Editing a nanobody against an Auriculariales DRBM domain-containing protein

A tryptophan on a helix is the most distinctive residue of this site, which also takes in a neighbouring strand and the C-terminal tail. The target is a DRBM domain-containing protein from Auriculariales, possibly just one domain of it.

Target sequence: MSALDHWVMTLNNYFQTPGRRSTNELQWTETLAGATWTATVEVERVGSFRGTGASRKAAREMAAQAAYTWLTTDRRPA

Starting nanobody (VHH): QVQLVETGGGLVQPGGSLRLSCTASGFDFSNYYRTWYRQAPGKQRELVAVIFPDGLNTNYTDSVRGRFTISRDNTKNMVYLQMNSLKPEDTAVYYCNVENRSSWGQGTQVTVSS

Structure prediction before any mutation:
């Protein structure tokens, strides 16, 4: 098991949690420009989130972190 | 002690622009996502925008998308909100924050009125 963050798994689990729609609402694209990977995750009805990194995995983890953070940020804090 | 200070609010006509600034002291927030919230009279505080540490990943509530732009300058520990095409419904006190921090600054009043 890698010591890396597991944001892609965390994001996937968010959409599989009971009480949410069980459909997969995520669509991924990845591109490489020079030495930099860019990953984009499109979250249906929410938006697109981007990550970059030296590897595809690193880029995907950053994009997933951004998506999860947006989905779980308190919209109306006290 | 961490302090967040919002500035740049004021009175503007509909269609006008304002640029809000958020000064942070007491801690370096370069590796944290930053937020703007707003609270209109008699309403709950609501999320307006978020910007991630890379300065490129951003998102907005639907009512401001395309009109407001969040940005950051990590060398100055600053966050900004450029507000264009302002509408009366944007009238509120605006607050910046850091991730899930539960304390708030005084905010800066934005009033959009003819």
């Amino acid at each position: 098991m890698s010591a890396l963050d597991h944001w892609v798994m965390t994001l996937n689990n968010y959409f599989q949690t009971p009480g949410r729609r069980s459909t997969n609402e995520l669509q991924w694209t990845e591109t490489l420009a020079g030495a930099t990977w860019t990953a984009t995750v499109e979250v249906e009805r929410v938006g697109s989130f981007r990550g970059t990194g030296a590897s595809r995995k690193a880029a995907r983890e950053m994009a997933a972190q951004a998506a999860y953070t947006w989905l779980t940020t308190d919209r109306r804090p006290a | 002690q961490v302090q967040l200070v919002e500035t740049g609010g004021g009175l503007v006509q509909p269609g006008g622009s304002l640029r809000l600034s958020c000064t942070a002291s007491g801690f370096d927030f370069s590796n944290y996502y930053r937020t703007w919230y707003r609270q209109a009279p008699g309403k709950q505080r609501e999320l307006v925008a978020v910007i991630f540490p890379d300065g490129l990943n951003t998102n907005y509530t639907d009512s401001v998308r395309g009109r407001f732009t969040i940005s950051r300058d990590n060398t100055k520990n600053m966050v900004y909100l450029q507000m264009n095409s302002l509408k009366p419904e944007d009238t509120a006190v605006y607050y910046c924050n850091v991730e899930n921090r539960s304390s708030w600054g005084q905010g800066t009043q934005v009033t959009v009125s003819s």

All structures and outcomes here come from computation, and none from measurement. Numbering runs sequentially along each chain, not by an antibody scheme, and residues belong to the binder unless marked as the target's.

1. V50A/N57L/N59R changes CDR2 of the starting design, which has no reliable pose to read contacts from. The predicted outcome is a loss of affinity. The candidate cannot be placed reliably either, so contacts offer no explanation, and the start remains the current lead.

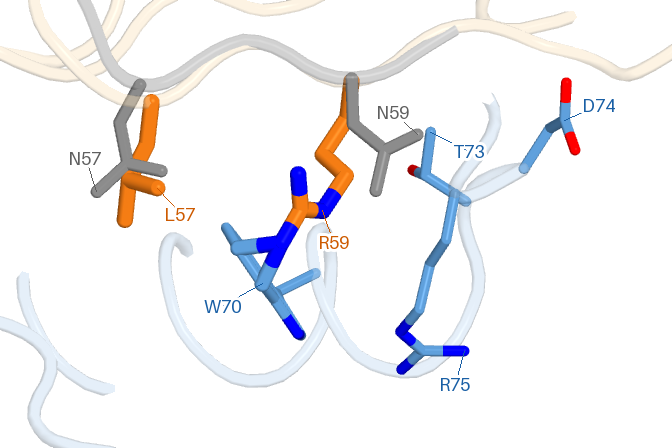
N59R and N57L near target W70, T73, D74 and R75, with the old binder laid onto the new pose (old side chains gray, new ones orange, target residues blue). The close-ups each come from a single predicted structure, whose polar contacts are dashed; the discussion ignores those that don't recur across predictions.

2. V50I/L56F/E99N edits CDR2 and CDR3, again with no known starting contacts. Binding is expected to increase, making this the current lead. A definite pose appears, with I50 against target W70, F56 against target R50, and N99 without a lasting partner. Extra hydrophobic surface plausibly helps, though the three edits share the credit.

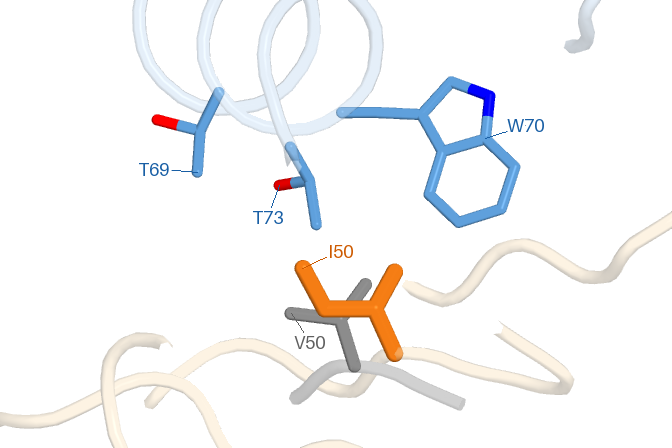
V50I beside target T69, W70 and T73.

3. I50L/F52V/N59Q alters three CDR2 contacts. I50 touches target W70, and F52 rests on target A66 and T69 in the helix. N59 hydrogen-bonds to the backbone of target V46 while lying against target F49 and W70. Against the current lead, this candidate likely loses heavily on binding. No dependable pose remains, perhaps because so much of the fit changes at once.

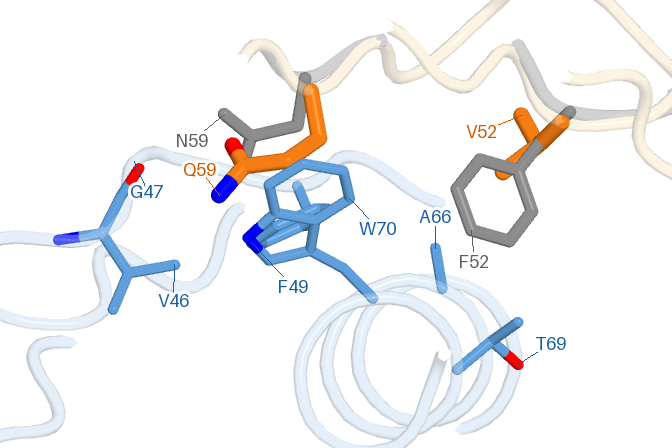
N59Q and F52V, laid onto the earlier pose, with target V46, G47, F49, A66, T69 and W70.

4. D28N/N31D/D54E changes two CDR1 residues with no stable contact, plus CDR2's D54, which leans on target M62. With these edits, affinity is predicted to rise, and all three carry forward. N28 and D31 stay clear of the target and E54 only grazes target M62, so the contacts don't explain the gain.

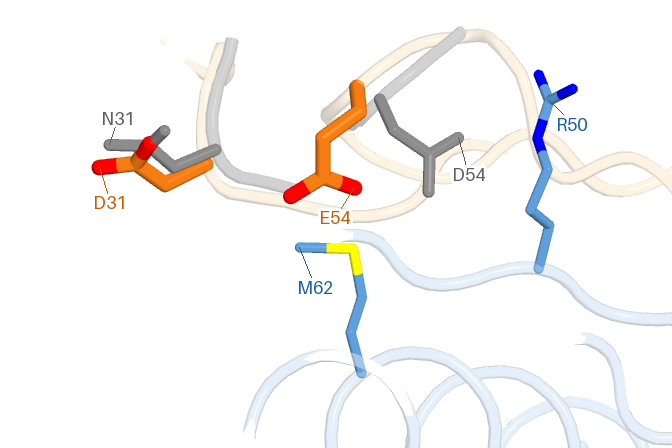
D54E and N31D with target R50 and M62.

5. Y33Q/I50M/F56Q replaces CDR1's Y33 on target T69, I50 on target W70, and F56 on target R50 and M62. The prediction is essentially unchanged affinity, so the current lead stays. Q33 still meets target T69, and M50 reaches target W70 and T73, while framework L47 loses target T73. Q56 hydrogen-bonds to target R50 through both backbone and side chain, which may offset the lost packing.

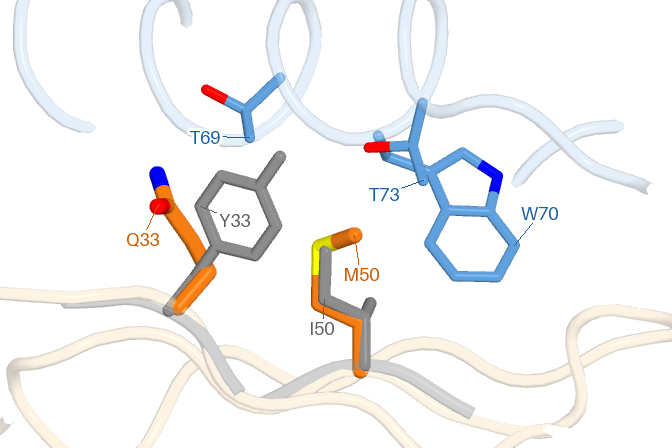
I50M and Y33Q with target T69, W70 and T73.

6. I50L/N57Q/N59M edits I50 and N59, both on target W70, along with N57, which hydrogen-bonds to the backbone of target R50 and touches target R50 and A66. Binding is expected to decrease sharply, and the pose becomes uncertain. Both asparagines bond to the target's strand backbone, so their short amides may be hard to replace, although I50L could also contribute.

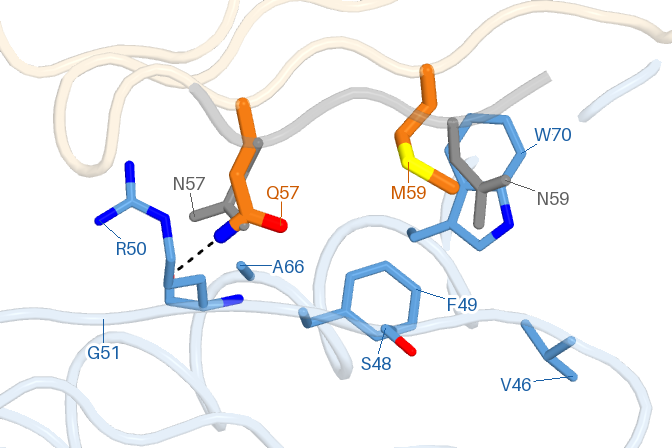
N57Q and N59M with target V46, F49, R50, A66 and W70.

7. P53D replaces a CDR2 proline that has no lasting target contact. It is predicted to win on binding by a wide margin and becomes the current lead. D53 has no steady partner either, but CDR1's Y32 now settles against target Q65 and T69. The benefit looks indirect: exchanging the rigid proline for aspartate may let the neighbouring loops sit better on the helix.

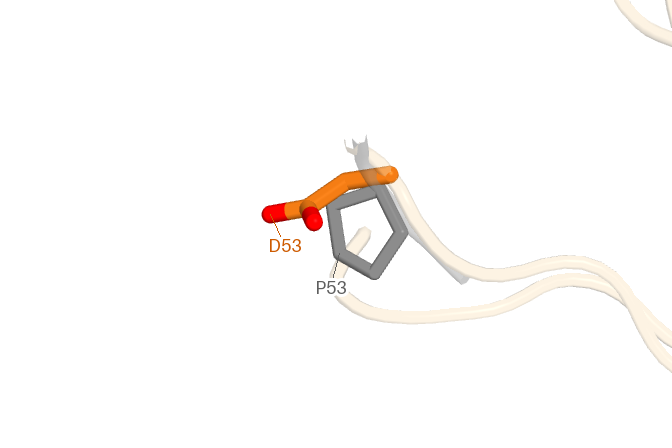
P53D, with no target residue close enough to draw.

8. S102N changes a CDR3 serine that makes no regular contact. Should the binder carry it, computed affinity holds about steady, and the edit is not kept. N102 also finds no partner, as one might expect of a mild polar swap off the interface.

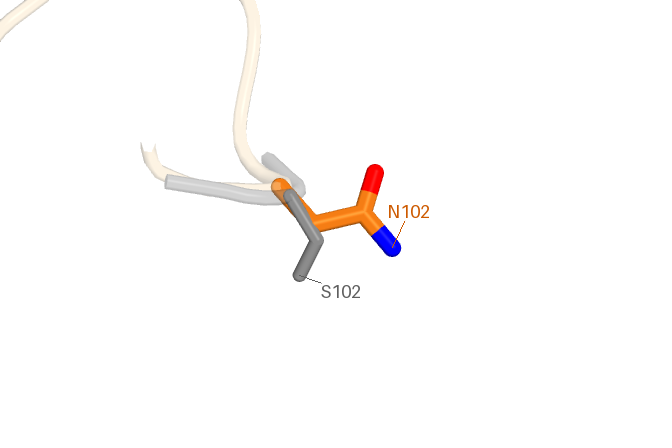
S102N, with no target residue within drawing range.

9. Y33W/E54D/N59L alters Y33 on target T69, E54, now resting on target M62, and N59, bonded to the backbone of target V46. The predicted outcome is a large loss of affinity, with no trustworthy pose. Leucine cannot make the side-chain hydrogen bond of N59, a plausible cause, but the bulkier W33 and shorter D54 cannot be excluded.

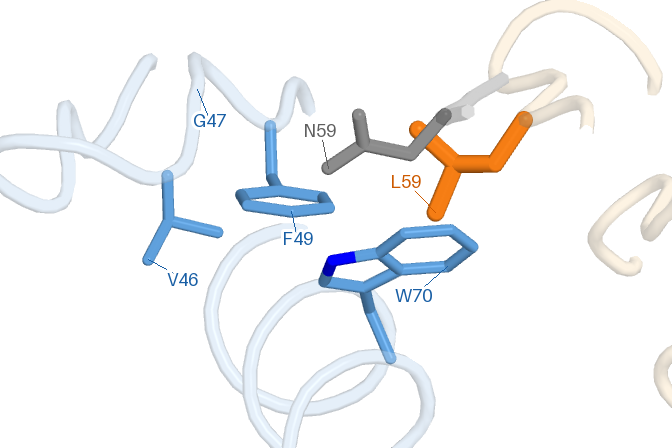
N59L with target V46, G47, F49 and W70.

10. N100S shortens a CDR3 residue that just brushes target T73 and D74. Binding is expected to stay about level, so the current lead keeps N100. S100 skims only target T73, suggesting that these glancing contacts contribute little.

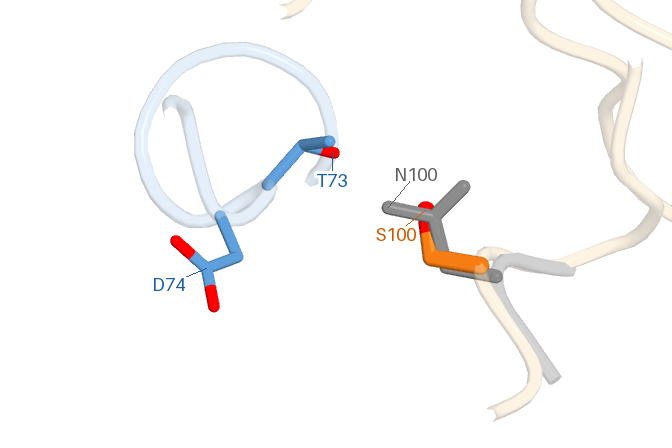
N100S beside target T73 and D74.

11. I50L/F56D/T58S changes I50 on target W70, F56 on target R50 and M62, and CDR2's T58, which has no stable partner. This candidate likely loses badly on binding, and its placement is unresolved. An aspartate near target R50 sounds attractive, but it gives up the ring's packing surface. Leucine's different branching may also fit target W70 poorly.

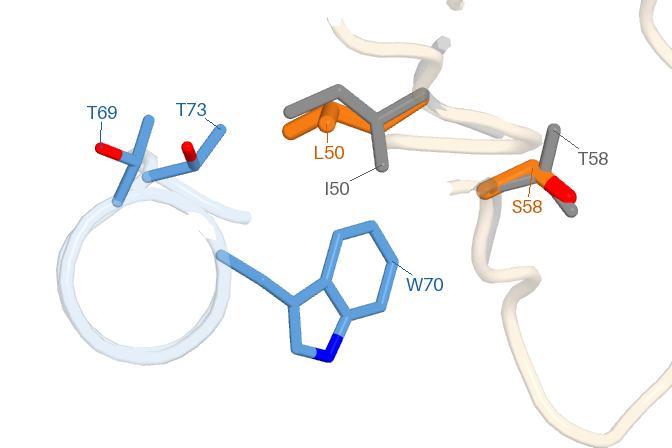
I50L and T58S, laid onto the earlier pose, with target T69, W70 and T73.

12. F52I/F56D/N100L removes the rings lying on target A66 and T69 and on target R50 and M62, and replaces N100 at the fringe of target T73 and D74. With these edits, affinity is predicted to fall steeply. No convincing pose survives, possibly because two broad packing surfaces disappear together.

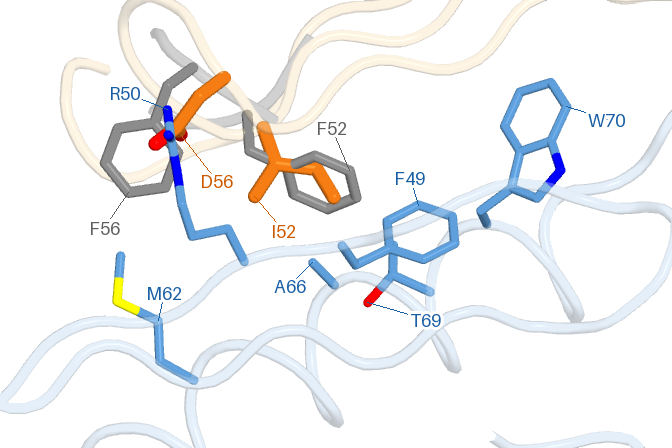
F52I and F56D, laid onto the earlier pose, with target F49, R50, M62, A66, T69 and W70.

13. N59D changes only the residue that bonds to the backbone of target V46 and nestles against target F49 and W70. The computed outcome is a large loss of affinity, without a reliable pose. Aspartate has nearly the same shape, so chemistry is the likely cause: it cannot donate a hydrogen bond to a backbone carbonyl, and it puts a charge beside two aromatic rings.

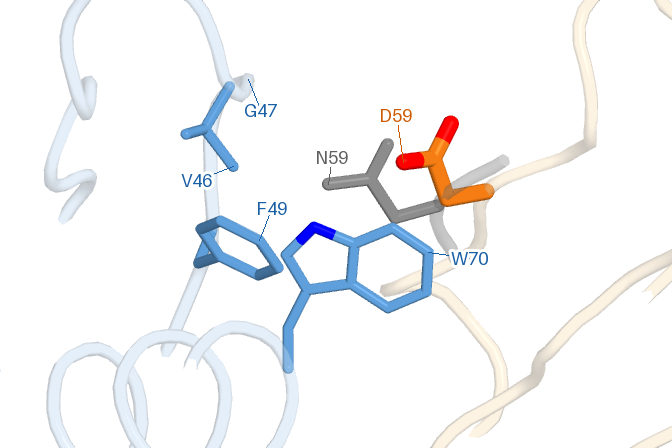
N59D with target V46, G47, F49 and W70.

14. F56L restores the starting leucine where phenylalanine spans target R50 and M62. Binding is expected to decrease relative to the current lead. L56 keeps target R50 but loses target M62, so the ring's advantage probably lies in reaching both strand and helix.

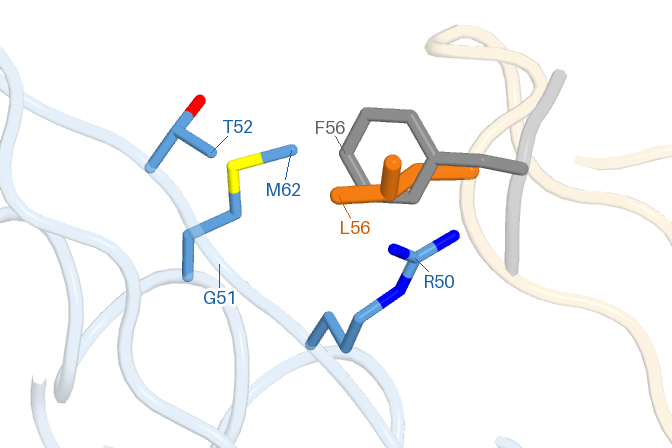
F56L with target R50, G51, T52 and M62.

15. I50V/F52V/N100G trims I50 on target W70, F52 on target A66 and T69, and N100 near target T73 and D74. Against the current lead, it likely loses a great deal of binding. The valines keep those helix contacts, V52 adds target Q65, and framework R45 gains target P77, while G100 has no steady partner. However, Y32 loses target T69, and N59 loses both target F49 and its bond to target V46. The smaller side chains may shift the binder enough to unseat N59.

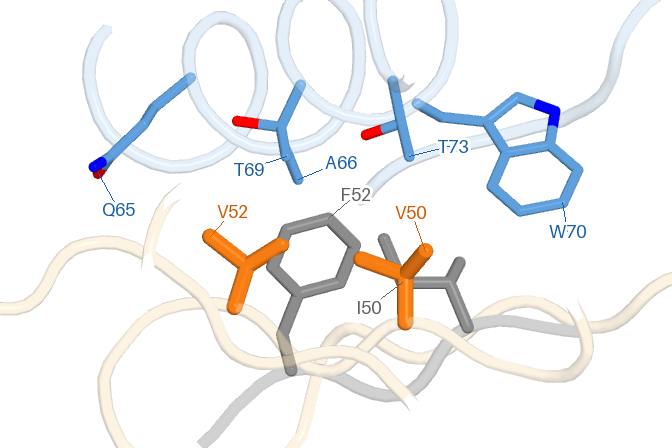
F52V and I50V with target Q65, A66, T69, W70 and T73.

16. Y32H/F52Y/F56R swaps three aromatics: Y32 on target Q65 and T69, F52 on target A66 and T69, and F56 on target R50 and M62. Should the binder carry these, modelled affinity drops sharply. No clear pose emerges. R56 might repel target R50, or the Y52 hydroxyl might crowd the helix, but none of the edits is tested alone.

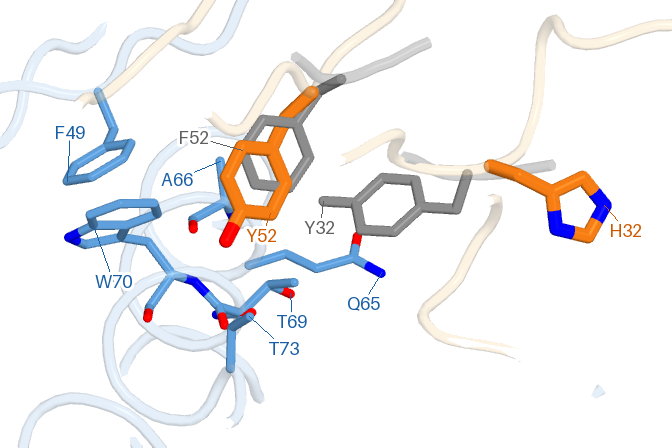
F52Y and Y32H, laid onto the earlier pose, with target F49, Q65, A66, T69, W70 and T73.

17. E54P/T58A/N100I changes E54 on target M62, the unpartnered T58, and N100 at the edge of target T73 and D74. The predicted outcome is a large loss of affinity. P54 scarcely reaches target M62, and A58 and I100 make no lasting contact. Such small contact changes hardly explain the drop, though proline may distort CDR2.

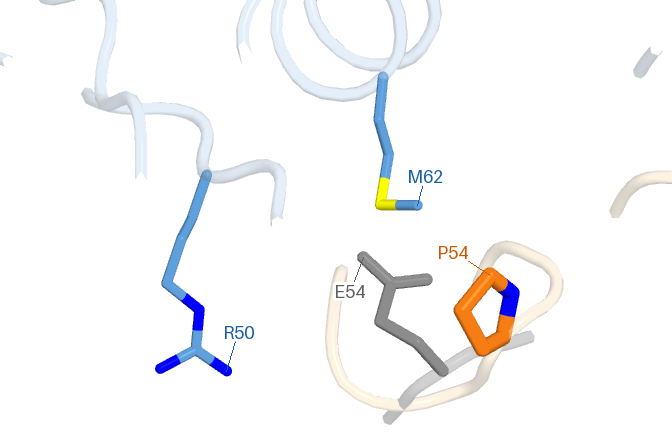
E54P with target R50 and M62.

The best design overall is candidate 7, which carries D28N/N31D/V50I/P53D/D54E/L56F/E99N. It has a confidently modelled interface and is predicted to bind far better than the start.

Final sequence: QVQLVETGGGLVQPGGSLRLSCTASGFNFSDYYRTWYRQAPGKQRELVAIIFDEGFNTNYTDSVRGRFTISRDNTKNMVYLQMNSLKPEDTAVYYCNVNNRSSWGQGTQVTVSS

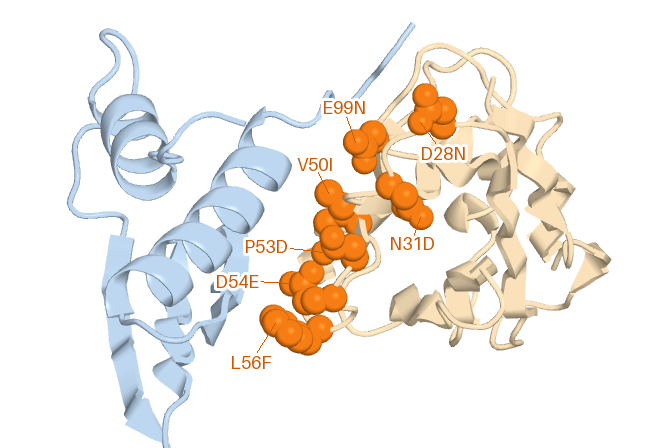
The whole final complex, with the target pale blue, the binder pale orange and side chains that differ from the start as orange spheres.

So what does this target want? The predictions favor a CDR2 that covers its helix and hydrogen-bonds to its strand. Asparagine at 59 has the clearest support, since even aspartate fares far worse. N57 makes a similar backbone bond, though it is never edited alone. Isoleucine at 50 suits target W70, and phenylalanine at 52 suits target A66 and T69. At 56, phenylalanine beats leucine, although a combination including M50 and a hydrogen-bonding Q56 does about as well as I50 with F56. At 53, aspartate is strongly favored over proline despite making no steady contact.

Around that core, Y32 and Y33 cover target T69, and E54 meets target M62. The framework, never edited here, holds the target's tail: Y37 and L47 bond to the backbone of target D74 and R75 respectively, E46 forms a salt bridge with target R76, and W104 rests on target P77.

The predictions argue against replacing N59. With less certainty, because these edits only come in groups, they also disfavor replacing F52, or placing leucine at 50, proline at 54 or a charge at 56.